The target is a bacterial DUF1824 family protein.

Target sequence: MSDENRKLTDHERRLVRWMLEHGESEAVDFLPQLDLAEVTAWRCYCGCASINFQIRGKPAAPPGVHPIADFVFGHEETLSGIFVFENDGILSGLEVYGLAGDAPKSLPEPEALRPF

Starting binder sequence: MKRRKRKLTFTLKKYKDGSLYLYGTLETENGSLTIVMDANKDVKEVIATEELVPYAEILIAMMKPVLPRLLQQKAEQ

A model of the two together, with the target as the first chain:
């Protein structure tokens, strides 16, 4: 088992950056934290692509889920949602979930995201 | 793509009898939508302006992963 954080992949970093740039007005304020973000060992029960962040130099975020950027992607039976969330000013994670089926096991490209 | 002006809010409410409910609210310039979900992920109430009714399924789907995250976070305090 591993309890150590990892770097975001290039895909994860590019996706979350795009979402912060296109989300709610406050989302861009979290871009500096993305530069310091690591992915924790947490894994969702379903095996989906959702990840949690730990920001170097900051404490763990307190309990809470405040989405700051949210979108949909996919079509028909693959229709899915995705959001970046923070709490108490600390960038906390990326959640993917299913709208028409199971939660996706891989992350979309930014170009596939649409507002809902 | 332009940013949308809207507010998503999730509130976990605990009652004296120990029951827990997750309130999810979507507010836009066209109205509001509130979903009340119990600890078993059963939807107990949907309150929506007509224009936001089509968004109820999306908000419910979003709330389902939020509920266990909030419960896990509180258990770890």
């Amino acid at each position: 088992m591993s309890d150590e954080n990892r770097k975001l992949t290039d895909h994860e970093r590019r996706l979350v950056r795009w979402m912060l740039e296109h989300g709610e007005s406050e989302a861009v304020d979290f871009l500096p934290q993305l530069d310091l973000a690591e992915v924790t060992a947490w894994r969702c029960y379903c095996g989906c692509a959702s990840i949690n962040f730990q920001i170097r130099g900051k404490p763990a975020a307190p309990p809470g889920v405040h989405p700051i950027a949210d979108f949909v992607f996919g079509h028909e039976e693959t229709l899915s949602g995705i959001f970046v969330f923070e709490n108490d000013g600390i960038l906390s994670g990326l959640e993917v979930y299913g709208l028409a089926g199971d939660a996706p096991k891989s992350l979309p490209e930014p170009e596939a995201l649409r507002p809902f | 793509m332009k940013r949308r002006k809207r507010k998503l809010t999730f509130t976990l409410k605990k009652y004296k009898d120990g029951s827990l409910y997750l309130y999810g609210t979507l507010e836009t310039e066209n109205g509001s939508l509130t979903i009340v979900m119990d600890a078993n992920k059963d939807v107990k109430e949907v309150i929506a302006t007509e224009e936001l009714v089509p968004y109820a399924e999306i908000l419910i789907a979003m709330m389902k992963p939020v509920l266990p995250r909030l419960l896990q976070q509180k258990a770890e305090q």

All structures and outcomes here are computed predictions, and none has been measured in an experiment.

## Variant 1

Q: Binder R3, R4 and L8 touch the target's S25, P115 and P67, respectively. What do R3->Q, R4->E and L8->K do?

A: The variant scores below the start, which remains the running best. K8 forms a salt bridge with target D70, but binder R6 loses its bridges to target E24 and D70, and Q3 and E4 make little contact. K8 may compete with R6, though no mutation is tested alone.

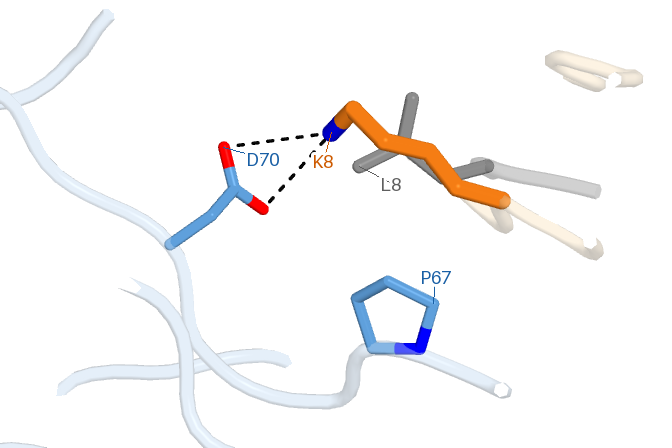
Binder L8->K is shown near target P67 and D70, with the old side chain gray, the new one orange and target residues blue. Each close-up shows one of several predicted models, with close polar atoms joined by dashes; the description keeps to bonds found in a majority of the models.

## Variant 2

Q: A61, in the binder's helix, rests against target Y97. How does A61->Q fare?

A: It scores about level with the running best and is not kept. Glutamine reaches target L99 as well as Y97, but the added contact seems to count for little.

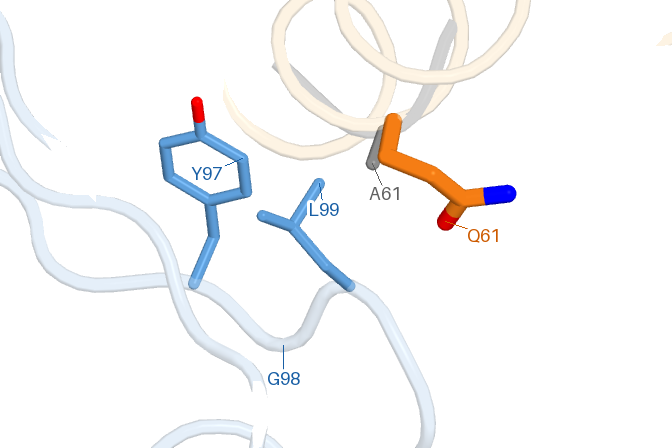
Binder A61->Q appears beside target Y97, G98 and L99.

## Variant 3

Q: Binder loop residue R6 pairs with target E24 and D70 and touches F116, while binder strand residue F10 lies on target V65 and P67. What follows from R6->Y and F10->M?

A: The modelled interaction gets weaker, so both are dropped. M10 keeps the packing and adds a backbone hydrogen bond to target V65. Y6 hydrogen-bonds to target D70 but cannot form salt bridges, so the missing charge is a plausible cause.

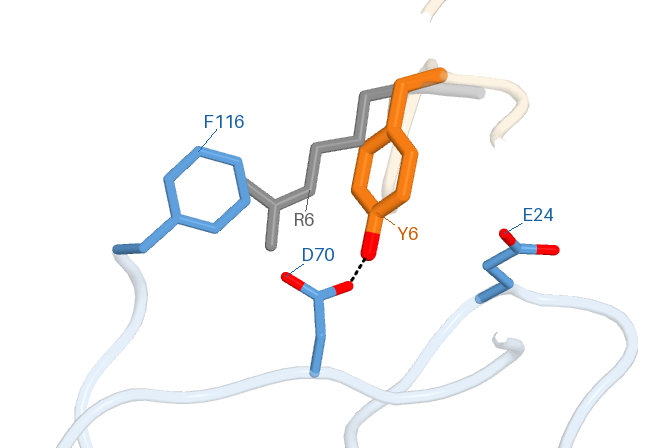
Binder R6->Y is drawn with target E24, D70 and F116.

## Variant 4

Q: Binder R6 bridges to target E24 and D70, binder I58 contacts target L99 and F116, and binder M63 has no lasting target contact. What about R6->I, I58->R and M63->Y?

A: The calculation strongly disfavors the set, which is discarded. The binder can no longer be placed reliably, leaving no contacts to interpret. Removing a positive charge beside acids while adding one beside hydrophobic residues may be responsible.

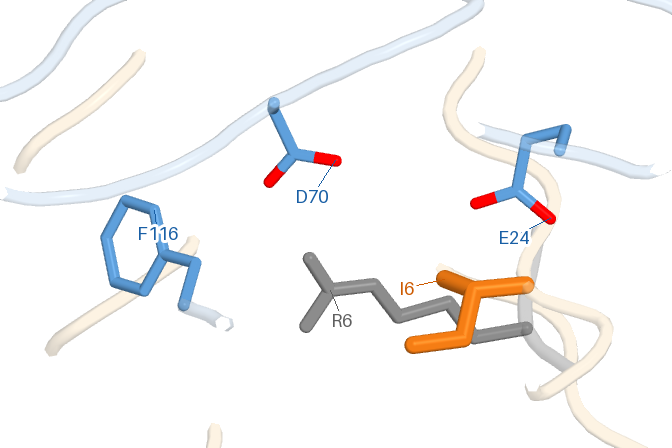
Binder R6->I is shown with target E24, D70 and F116.

## Variant 5

Q: Binder F10 covers target V65 and P67, and binder Q73 touches target P63 and hydrogen-bonds to the G64 backbone. How do F10->V and Q73->I compare?

A: They score below the running best and are left behind. V10 reaches only target P67, and I73 keeps target P63 without the hydrogen bond. Binder M62, L70 and Q77 also lose contacts, suggesting a generally looser fit.

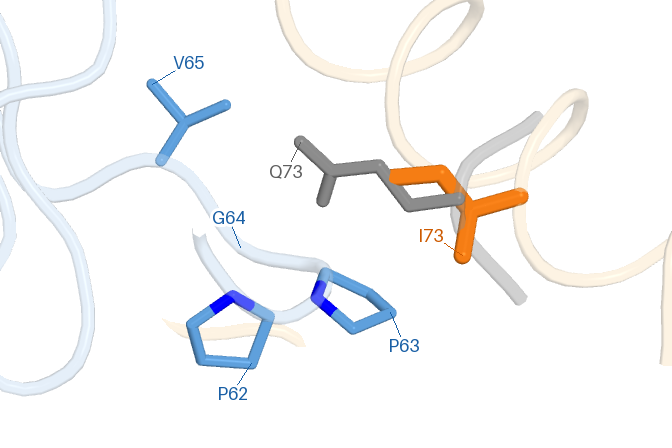
Binder Q73->I sits by target P62, P63, G64 and V65.

## Variant 6

Q: L26, on the binder's second strand, makes no regular contact with the target. What does L26->D do?

A: It scores far below the running best and is rejected. No dependable binding arrangement emerges. The leucine probably belongs to the binder's hydrophobic core, where a buried charge could disrupt the fold.

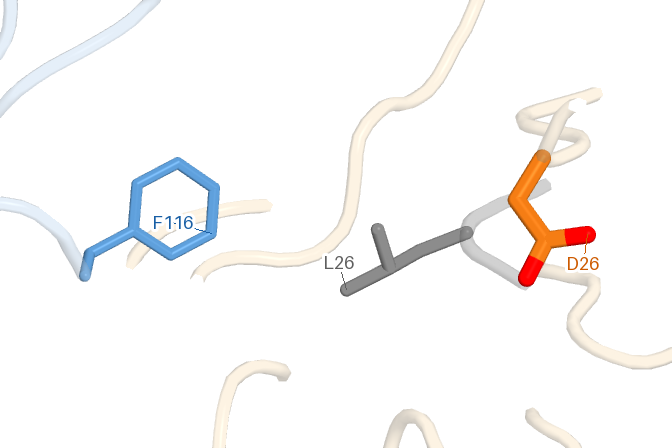
Binder L26->D is shown with target F116, with the variant overlaid on the earlier design's pose.

## Variant 7

Q: Binder F10 meets target V65 and P67, binder A61 meets target Y97, and binder K74 grazes target P63. What comes of F10->M, A61->M and K74->N?

A: The modelled interaction is essentially unchanged, and none is kept. M10 again adds a backbone hydrogen bond to target V65, M61 shifts to target L99, and N74 sits clear. Packing lost elsewhere, on target F116 and P63, may offset any gain.

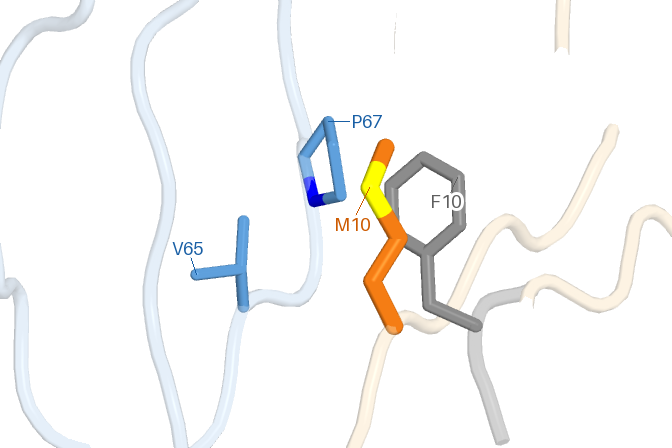
Binder F10->M appears with target V65 and P67.

## Variant 8

Q: Binder A61 touches target Y97, binder L71 has no stable target partner, and binder Q73 meets target P63 and G64. How do A61->Q, L71->E and Q73->E fare?

A: The calculation has no clear preference, so the running best stands. Q61 adds target L99, while E73 retains target P63 but loses the hydrogen bond to G64. That bond appears dispensable here.

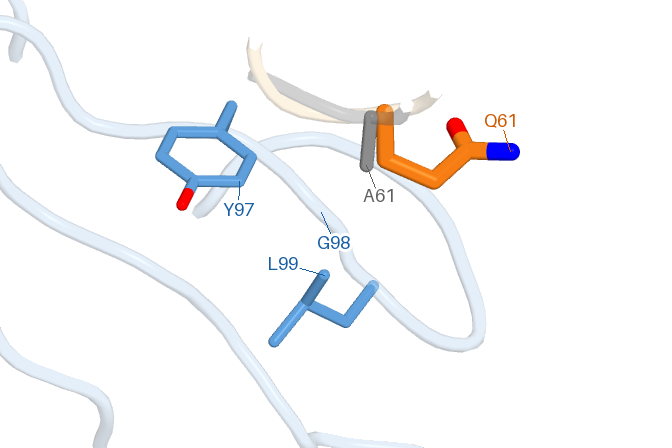
Binder A61->Q is drawn against target Y97, G98 and L99.

## Variant 9

Q: Binder P68 lies in the helix without consistently touching the target. What happens with P68->I?

A: The modelled interaction gets stronger, and this becomes the running best. I68 makes no lasting target contact either, so contacts do not explain the gain. Proline lacks the backbone hydrogen that helices use for bonding, and replacing it may steady the helix next to binder R69.

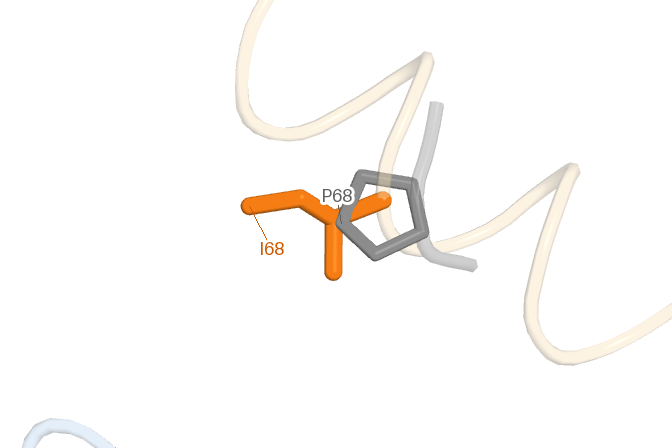
Binder P68->I is shown with no target residue near enough to draw.

## Variant 10

Q: Binder L8 and F10 both lean on target P67, and binder Q73 meets target P63 and G64. What do L8->K, F10->Y and Q73->H bring?

A: This variant scores far below the running best and is dropped. K8 leaves target P67 for F116 and a salt bridge with D70. Y10 stays on target P67, and H73 keeps only target P63. A more polar strand may suit the proline poorly, though the contacts hardly explain so large a drop.

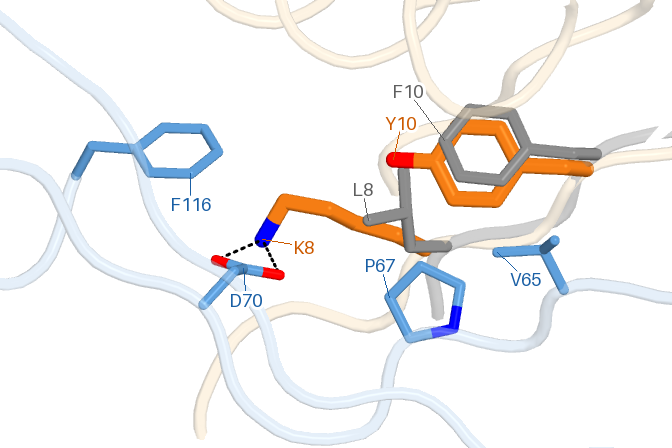
Binder L8->K and F10->Y appear with target V65, P67, D70 and F116.

## Variant 11

Q: Binder K14 and K41 have no persistent target contacts, while binder A61 now touches target Y97 and L99. What is the effect of K14->E, K41->G and A61->G?

A: The calculation favors the trio, and all join I68 in the running best. E14 and G41 remain off the interface, and G61 only brushes target Y97 and L99. No new contact accounts for this; altered overall charge or loop geometry might contribute.

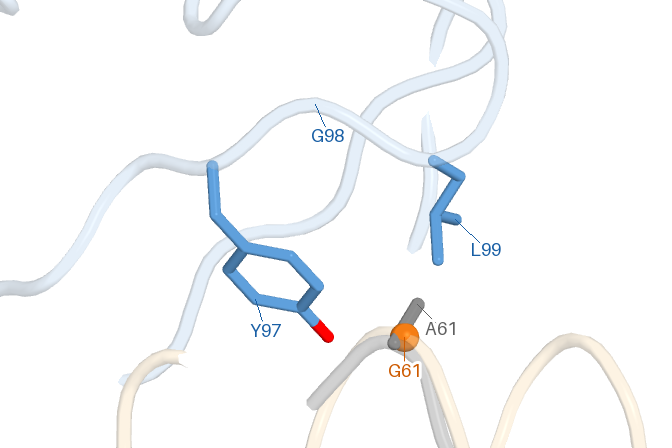
Binder A61->G is shown beside target Y97, G98 and L99.

## Variant 12

Q: Binder L70 sits against target G64 and V65. How does L70->Y compare?

A: It scores below the running best, so leucine stays. Tyrosine keeps both contacts and hydrogen-bonds to the target's V65 backbone, but binder Q77 loses target P63. The bulky ring may displace the end of the helix.

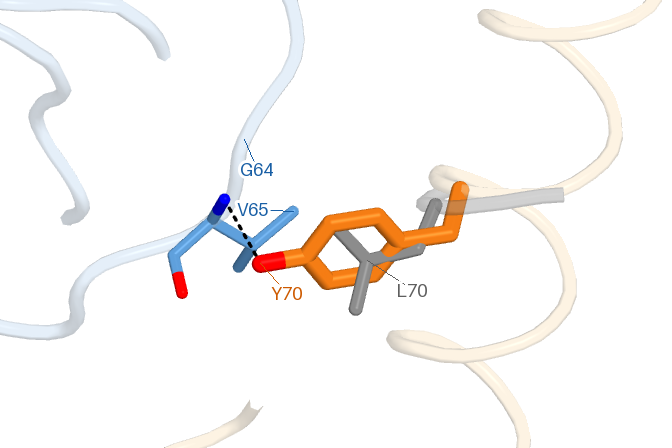
Binder L70->Y lies next to target G64 and V65.

## Variant 13

Q: The binder's first residue, M1, touches target P115. What does M1->L change?

A: The two designs score about the same, and methionine is retained. L1 has no settled target contact, which suggests that this tip of the chain contributes little.

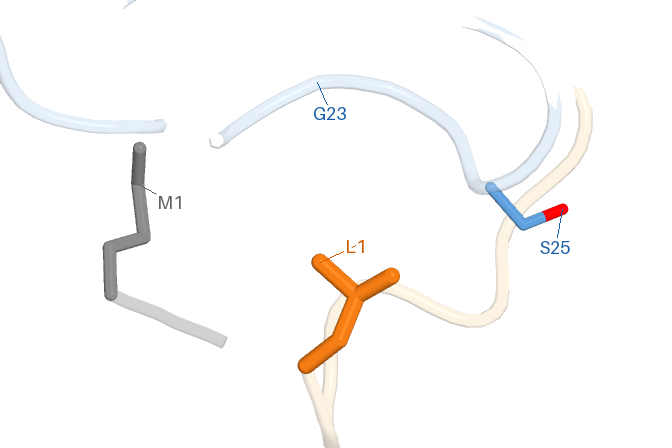
Binder M1->L is shown near target G23 and S25, with the old binder overlaid on the new pose.

## Variant 14

Q: Binder P65, in the helix, rests on target E95 and Y97. What follows from P65->K?

A: The modelled interaction gets weaker, and proline stays. Lysine keeps those contacts, forms a salt bridge with target E95 and hydrogen-bonds to target S50 and the V96 backbone. However, binder M62 loses target P67, and binder Q73 loses its packing on target G64. A shifted helix, or the cost of partly burying a charge, may outweigh the new bonds.

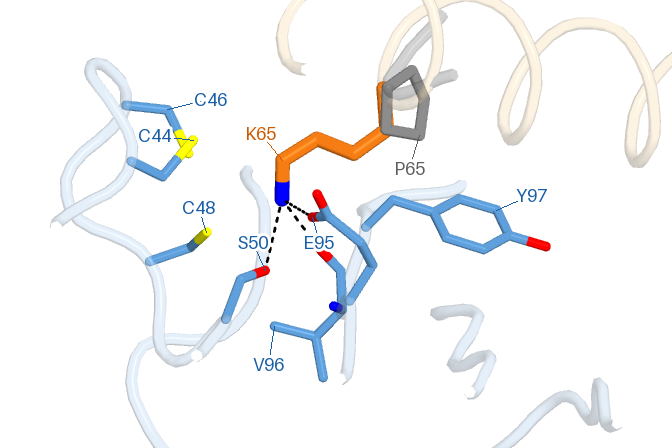
Binder P65->K is drawn with target residues including S50, E95, V96 and Y97.

## Variant 15

Q: Binder R69 lies against target W42, V65 and F85, hydrogen-bonds to N52 and pairs with E95. Binder R3 and Q77 touch target S25 and P63, respectively. What about R3->F, R69->Q and Q77->E?

A: The set is disfavored by the calculation and not adopted. Q69 hydrogen-bonds to target N52 and E95 but gives up the salt bridge and target W42 and V65. F3 loses its contact, while E77 keeps its own. Losing arginine's reach and charge is a likely cost.

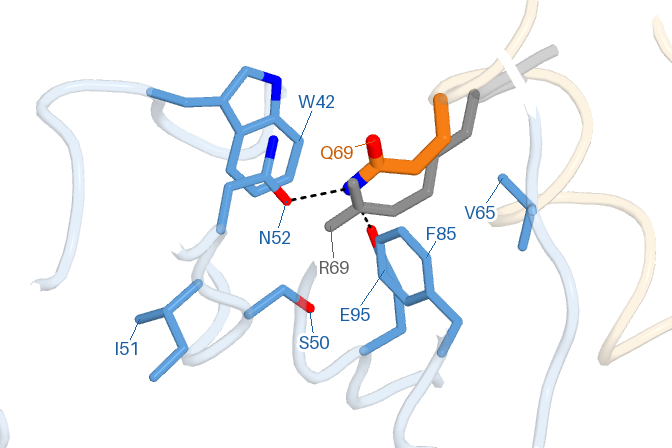
Binder R69->Q appears among target residues including W42, N52, V65, F85 and E95.

## Variant 16

Q: Binder L8 now only skims target D70, and binder I58 contacts target F116. How do L8->F and I58->L fare?

A: They score above the running best, and both are carried forward. F8 lies against target P67 and D70, L58 keeps target F116, and binder R6 gains a backbone hydrogen bond to target E24, although some helix contacts lapse. The ring may fill space better, but the two mutations' effects cannot be separated.

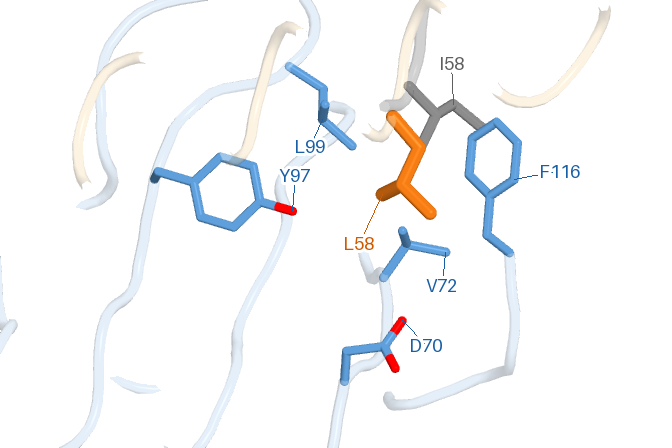
Binder I58->L is shown with target D70, V72, Y97, L99 and F116.

## Variant 17

Q: Binder G61 makes only faint contact with target Y97 and L99. What does G61->Y do?

A: The calculation disfavors it, so glycine remains. Tyrosine packs against both residues, and binder R3 and R4 gain contacts too. These gains do not explain the result; a large ring may simply fit awkwardly here.

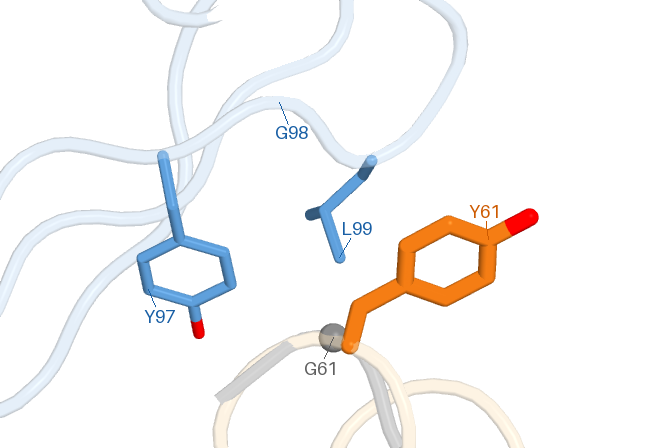
Binder G61->Y is drawn beside target Y97, G98 and L99.

## Variant 18

Q: Binder K2 grazes target H22, binder R69 holds its network around target E95, and binder L70 touches target G64. What comes of K2->N, R69->M and L70->S?

A: The modelled interaction gets weaker, and none is kept. M69 contacts target V65, F85 and E95 but loses W42, the N52 hydrogen bond and the salt bridge. S70 loses contact, and N2 remains peripheral. This again suggests that arginine matters, though the serine could share the blame.

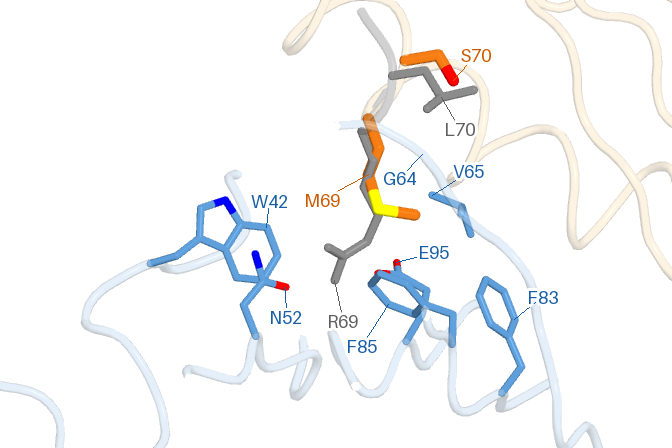
Binder R69->M and L70->S appear with target residues including W42, N52, G64, V65, F85 and E95.

## Variant 19

Q: Binder F8 touches target P67 and D70, binder L58 touches target F116, and binder I68 is off the interface. What happens when F8->L, L58->I and I68->P restore the starting residues?

A: The variant scores far below the running best and is set aside. L8 keeps only target P67, I58 still meets target F116, and binder R6 loses its backbone hydrogen bond to target E24. A smaller strand residue and a renewed helix disturbance plausibly undo the earlier gains.

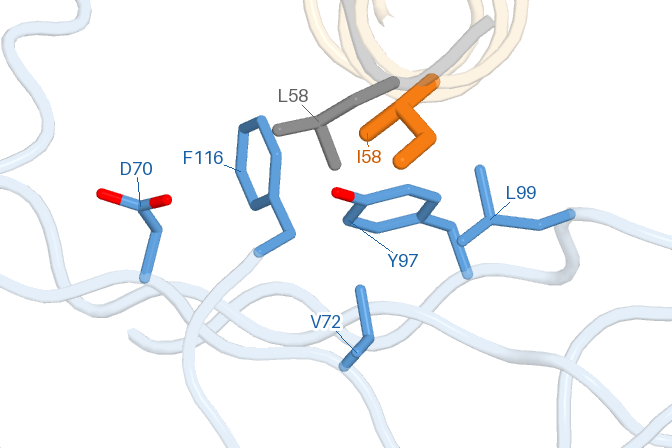
Binder L58->I is shown with target D70, V72, Y97, L99 and F116.

## The overall best

Variant 16 is the overall best and scores far above the start, with a confidently predicted interface. It carries L8->F, K14->E, K41->G, I58->L, A61->G and P68->I.

Final binder sequence: MKRRKRKFTFTLKEYKDGSLYLYGTLETENGSLTIVMDANGDVKEVIATEELVPYAELLIGMMKPVLIRLLQQKAEQ

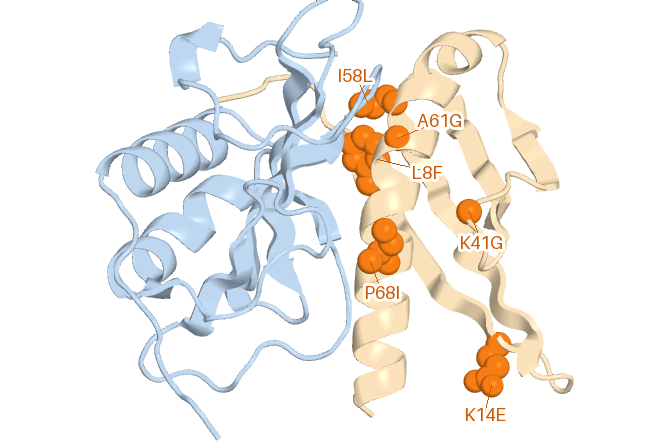
The whole final complex is shown with the target pale blue, the binder pale orange and side chains that differ from the start as orange spheres.

## What this target wants

The predictions favor a hydrophobic binder face flanked by arginines. Binder R6 pairs with target E24 and D70, while binder R69 pairs with target E95, hydrogen-bonds to N52 and lies against W42, V65 and F85. Every variant replacing either arginine scores lower, though each also carries other mutations.

Between them, the favored design places binder F8 and F10 on target P67, binder Y55 and L58 on target F116, and binder M62 on target P67, F83 and Y97. Nonpolar side chains continue along the helix, with binder P65 on target E95 and Y97, and binder V66 and L70 on target V65 and G64. Away from the interface, the calculation prefers isoleucine to proline at binder position 68 and leucine to aspartate at 26, probably for the sake of the fold.

The predictions argue against lysine at binder position 65 and tyrosine at 61 or 70, even though each adds contacts. Lysine at 8 and arginine at 58 also look unsuitable, though both are seen only in combinations. Overall, the calculation favors preserving the fold, the arginine pairings and a snug nonpolar fit over simply adding contacts.